Student: How can a small binder grip a surface where lysines and an arginine lie among aromatic rings, aliphatic side chains and exposed backbone? That is the problem posed by this topoisomerase C-terminal repeat-containing protein from Bacilli.

The target sequence: MGSCPLCGQAVVDRKKFYGCQGYQTGCKFTLPKTLLGKKLSSAVVKKLLSGKESGLLKGFVSKKGKRFDARLRLENGSIAFTFPEGAAKREKT

The starting minibinder: LKLFRIEAIAKSPDKVLEIMRDYREEDPDVRRVRRDGNTVYLWIYAESEEEAFHLMMVSFQQYPEYPNVKNDVNFRVIEVPQ

This is the structural model for those sequences.
């Protein structure tokens, strides 16, 4: 899949997740295959691992049940959302 | 499947407990969640220790209020004899 942004070791495709091979030496890097109800394609995951921001992804569902759209990026080894219009408030305003 | 106990040592154990309880509701392989002080425990069936660890990390990623889970929580994964 690509190199881990935290430790540089390979990120491998497992049955239920993408995980860094550095787990055995203490690396916590993991990416989901599904995020907030949306399946992340391998192309999106590879883009994130290369240090790039994804295109606008539609159809995320928050834990409160609100749908929203966002671009994804990795920030310090964690998925971060970029909201195009203040949609970060989780409501259409 | 093997049973694993995840021990989450947390700066904010109440938030970790909330997340783990929600995960228990979403995943039938998660059997139990308990808290003791700053440690929150979760029991999960998984194929390996590595799988149990990564599944837990995936569940935290569903909560954007925890963008630095590695800074707020330390996980240990212990296989529980059945």

Tutor: It has to reconcile charge, shape and hydrogen bonding, here mainly through its second helix. Every structure and binding effect we discuss, however believable, is computed rather than measured. Each step is compared with the template, the best design so far.

Student: What happens with E to K at position 50?

Tutor: The design ranks far lower. Binder E50 forms a salt bridge with target R14 and rests against Y23. With lysine, no reliable pose emerges, plausibly because attraction to this basic region becomes repulsion.

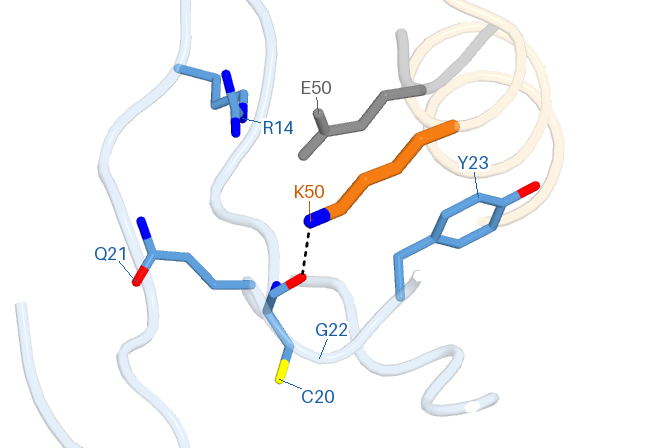
E to K at position 50 near target R14 and Y23, with the old side chain gray, the new orange and target residues blue. In every panel, a dashed line is a polar contact in that particular model; the text follows the consensus of the predictions, so the two can differ.

Student: And Q to D at position 62?

Tutor: Computed binding goes down. Glutamine hydrogen-bonds to the backbone of target T34 and L36 and touches L35. The shorter aspartate keeps the L36 bond and pairs with K63, but loses T34 and L35. Reach seems to matter more than the added charge.

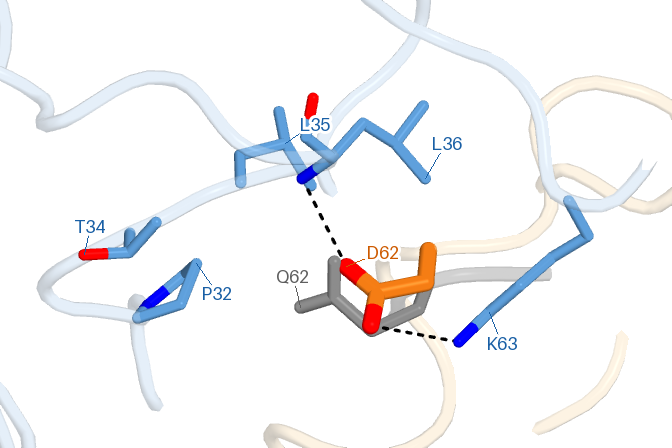
Q to D at position 62, with target T34, L35, L36 and K63.

Student: What about E to V at position 50 with P to K at position 67?

Tutor: That is a much poorer predicted binder, with no dependable pose. Valine cannot pair with target R14, and P67, in the binder's third helix, had no stable contact to lose. The two effects cannot be separated.

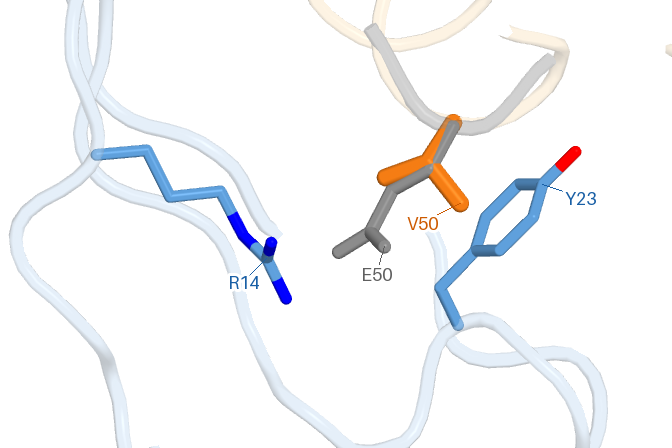
E to V at position 50, with target R14 and Y23.

Student: F to W at position 53?

Tutor: It ranks higher and becomes the template. Phenylalanine lies against target Y23 and K28. Tryptophan keeps both, extends to G26 and C27, and hydrogen-bonds to the C27 backbone. A broader ring with an NH donor appears to suit this spot.

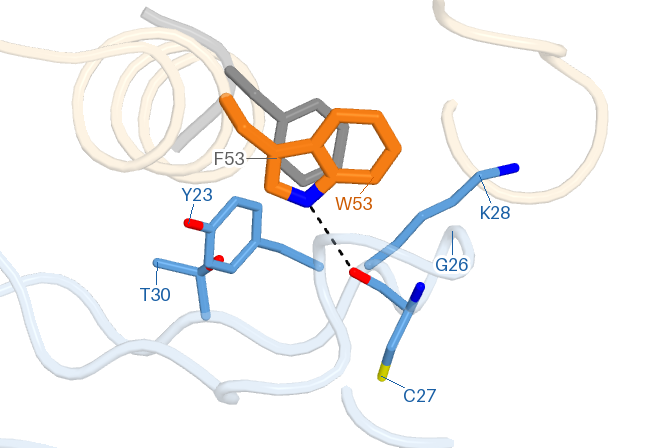
F to W at position 53, with target Y23, G26, C27 and K28.

Student: How does E to R at position 47 fare with E to L at position 50?

Tutor: Computed binding drops sharply. Binder position 47, on a loop and previously without lasting contact, now puts positive charge near target K15. Leucine keeps Y23 but cannot pair with R14, and binder W53 loses G26 and C27. Either substitution could be responsible.

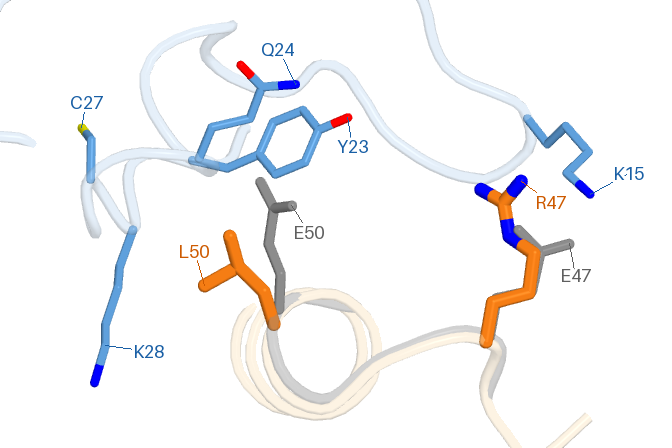
E to R at position 47 and E to L at position 50 near target K15 and Y23, with the old binder overlaid on the new pose.

Student: V to I at position 58?

Tutor: This is expected to be a weaker binder. Valine touches target P32, and isoleucine adds F17, T30 and L31. However, binder Q62 loses T34 and L35, and P64 loses L36, so the extra bulk may lever its neighbours away.

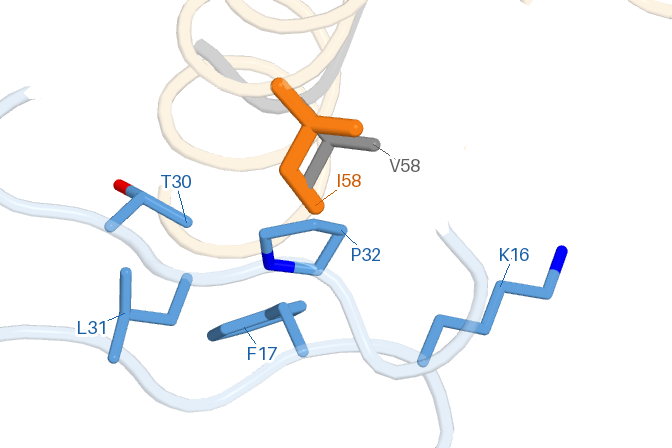
V to I at position 58, with target F17, T30, L31 and P32.

Student: And W to V at position 53?

Tutor: It ranks lower. Valine still touches target Y23 and K28 but gives up G26, C27 and the backbone hydrogen bond. Again, a large ring seems to fill this space better.

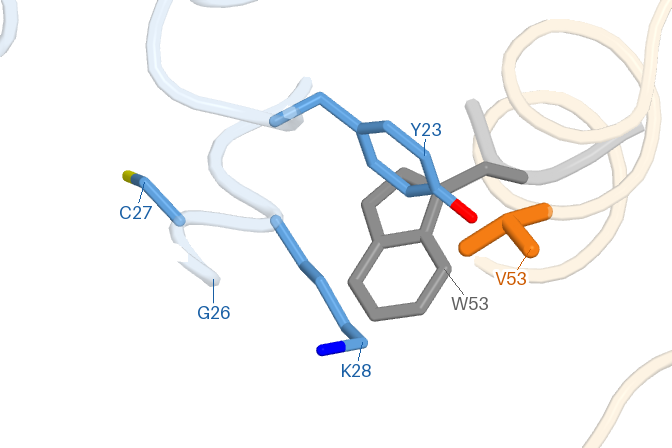
W to V at position 53, with target Y23, G26, C27 and K28.

Student: What of K to I at position 70 with N to D at position 71?

Tutor: Computed binding goes up, and both join the template. In the third helix, position 70 keeps its backbone hydrogen bond to target K28 and trades a bond to S78 for packing against K28. Position 71 only grazes K28, before and after. A less positive binder may suit that lysine, but neither substitution is tested alone.

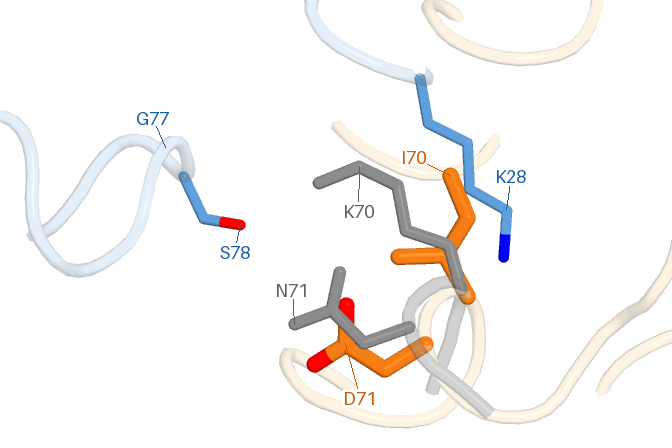
K to I at position 70 and N to D at position 71, with target K28 and S78.

Student: D to N at position 29?

Tutor: It is a better predicted binder, and is carried forward. This loop residue loses its salt bridge to target K16, and binder E50 loses its own to R14. Meanwhile, binder E49 engages Y23, and W53 moves its hydrogen bond to the K28 backbone. The helix may sit better, but the contacts do not clearly explain the gain.

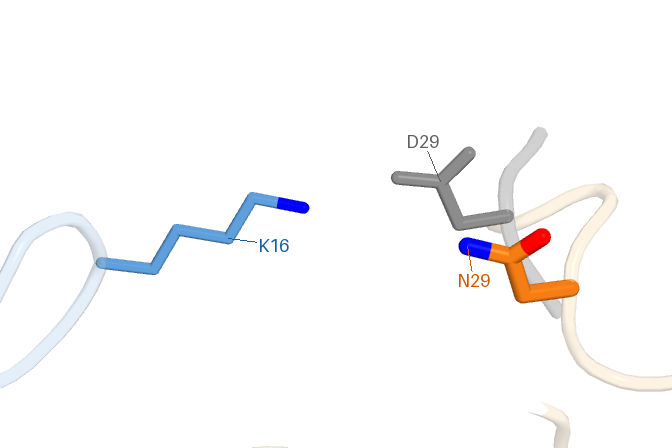
D to N at position 29, with target K16.

Student: H to M at position 54, together with P to K at position 67?

Tutor: The pair ranks far lower. Histidine lies against target F17 and T30 and hydrogen-bonds to T30. Methionine adds contact with G19 and F29 but loses that bond, while position 67 touches S78 either way. The missing bond is a suspect, though the lysine could contribute.

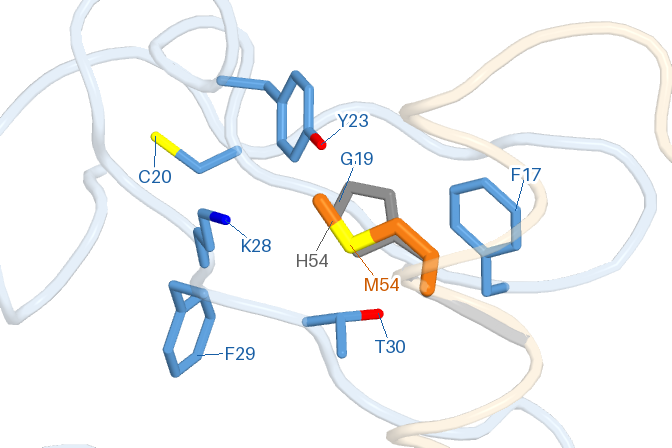
H to M at position 54, with target F17, G19, F29 and T30.

Student: V to M at position 69?

Tutor: Computed binding falls steeply. Neither side chain has a steady hold on the target, yet binder D22 loses target K63, Q61 loses I79, and P64 loses F81. Perhaps the longer side chain disturbs the binder's own packing around the third helix.

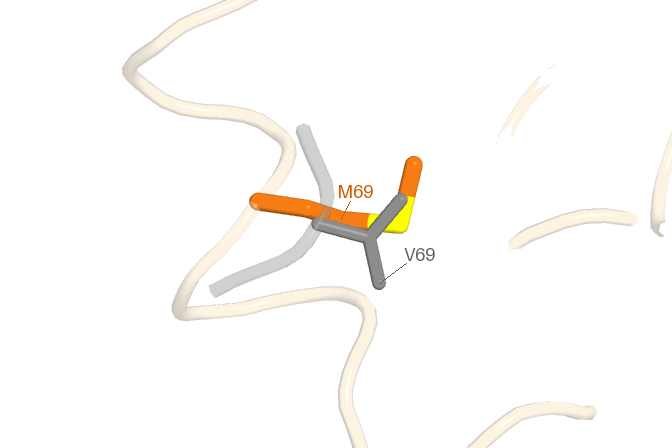
V to M at position 69, with no target residue close enough to draw.

Student: And V to S at position 58 with P to K at position 67?

Tutor: The ranking is essentially unchanged, so the template stays. Serine keeps target P32 and adds T30, while the lysine exchanges S78 for a salt bridge with E75. Both may be tolerated, or their effects may cancel.

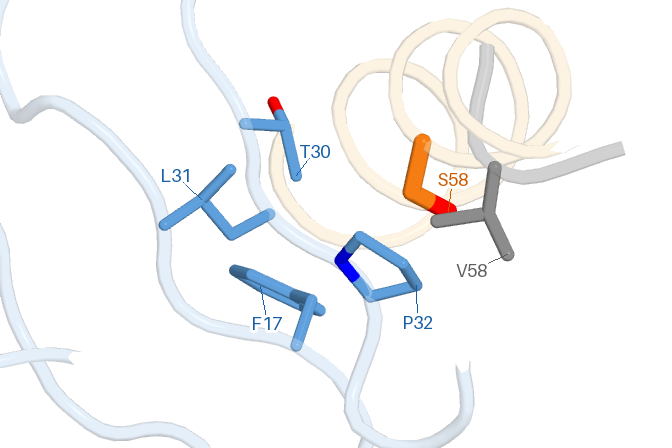
V to S at position 58, with target T30 and P32.

Student: Y to H at position 66?

Tutor: A weaker binder is expected. Tyrosine, in the third helix, lies against target S78 and I79 and hydrogen-bonds to the I79 backbone. Histidine keeps none of this, probably because it cannot reach as far.

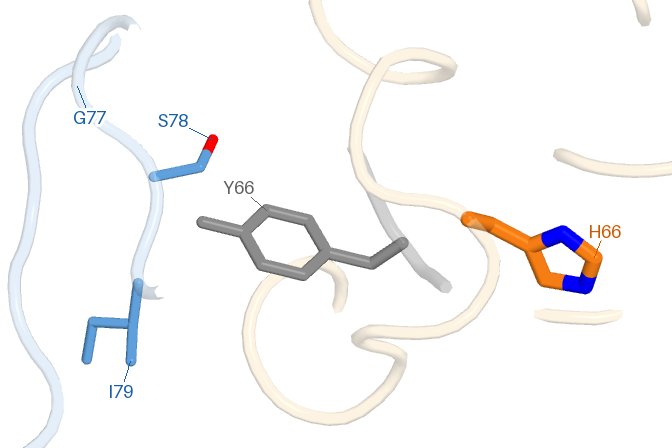
Y to H at position 66, with target S78 and I79.

Student: E to A at position 49?

Tutor: It ranks lower. Glutamate touches target Y23 and hydrogen-bonds to it, whereas alanine is too short and has no polar group. Binder E50 regains R14, apparently without making up the loss.

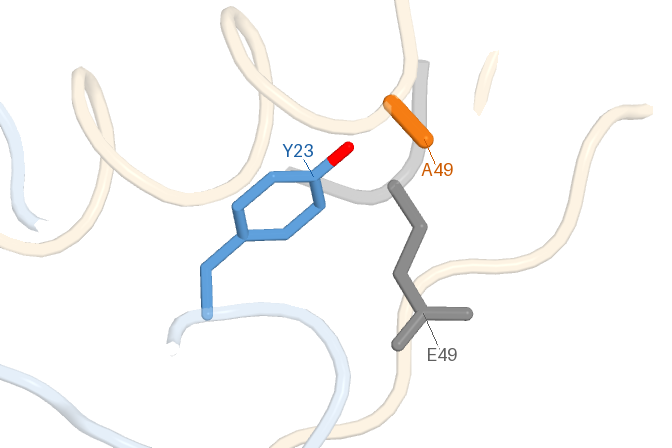
E to A at position 49, with target Y23.

Student: What does M to E at position 57 do?

Tutor: It gives a far poorer predicted binder. Both residues touch target T30, but binder W53 loses its bond to K28, Q61 loses I79, and Y66 loses S78. Burying a carboxylate mid-interface is probably costly, even on a basic target.

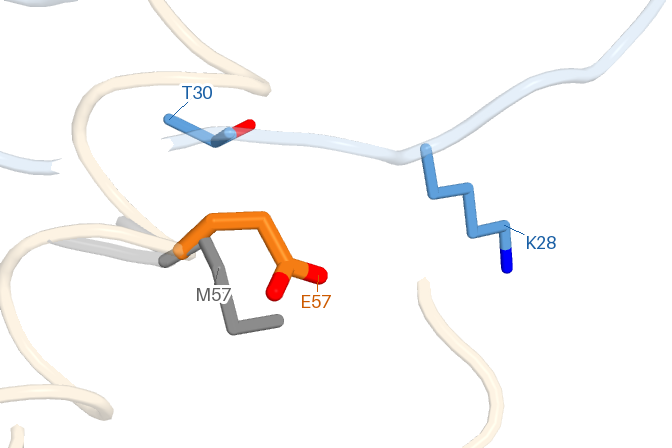
M to E at position 57, with target K28 and T30.

Student: And E to L at position 50 with Q to F at position 61?

Tutor: Computed binding goes far down, and the pose shifts. Leucine spreads from target Y23 to R14, F17, K28 and T30. Phenylalanine keeps I79 and adds P32 and S78, but lacks glutamine's hydrogen bond to the T30 backbone. New packing and salt bridges elsewhere seem not to replace the original fit, though neither substitution can be blamed alone.

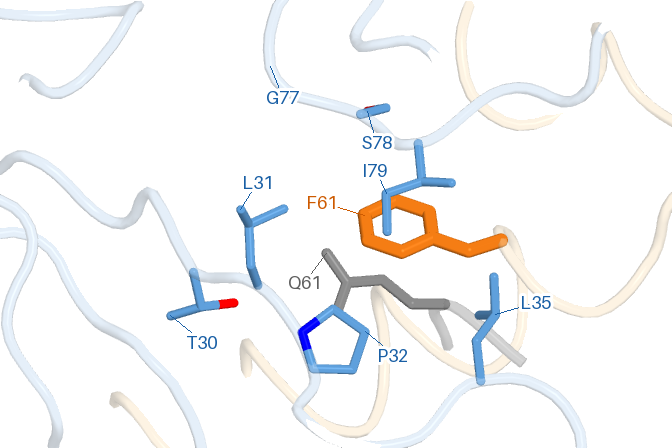
Q to F at position 61, with target T30, P32, S78 and I79.

Student: Which design comes out best overall?

Tutor: The template carrying N29, W53, I70 and D71. It ranks far higher than the start, with a confidently predicted interface.

Its sequence: LKLFRIEAIAKSPDKVLEIMRDYREEDPNVRRVRRDGNTVYLWIYAESEEEAWHLMMVSFQQYPEYPNVIDDVNFRVIEVPQ

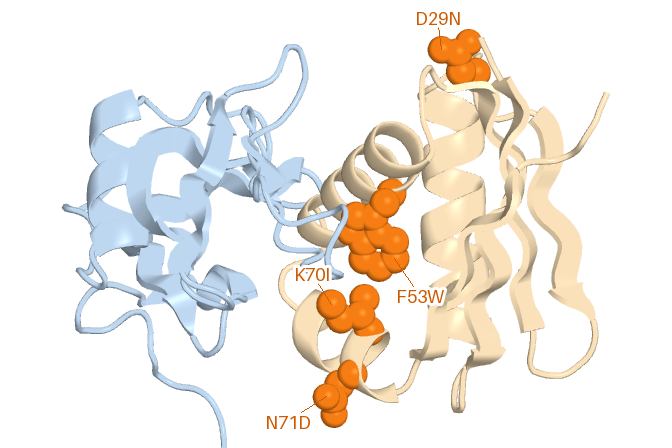
The final complex, with the target pale blue, the binder pale orange and side chains that differ from the start as orange spheres.

Student: So what does this target want from a binder?

Tutor: The predictions favor a second helix with a broad aromatic, W53, against target Y23 and K28, and glutamates at 49 and 50 beside Y23. They favor uncharged M57 and a compact residue at 58, over target T30 and P32. Polar side chains with enough reach complete the interface: Q62 to the T34 and L36 backbone, Y66 to the I79 backbone and, on less direct evidence, H54 and Q61 to T30.

They disfavor positive charge at binder position 50, an acid at 57, shorter side chains at 49, 53, 62 and 66, and extra bulk at 58 or 69. Added contacts or salt bridges alone do not guarantee stronger predicted binding.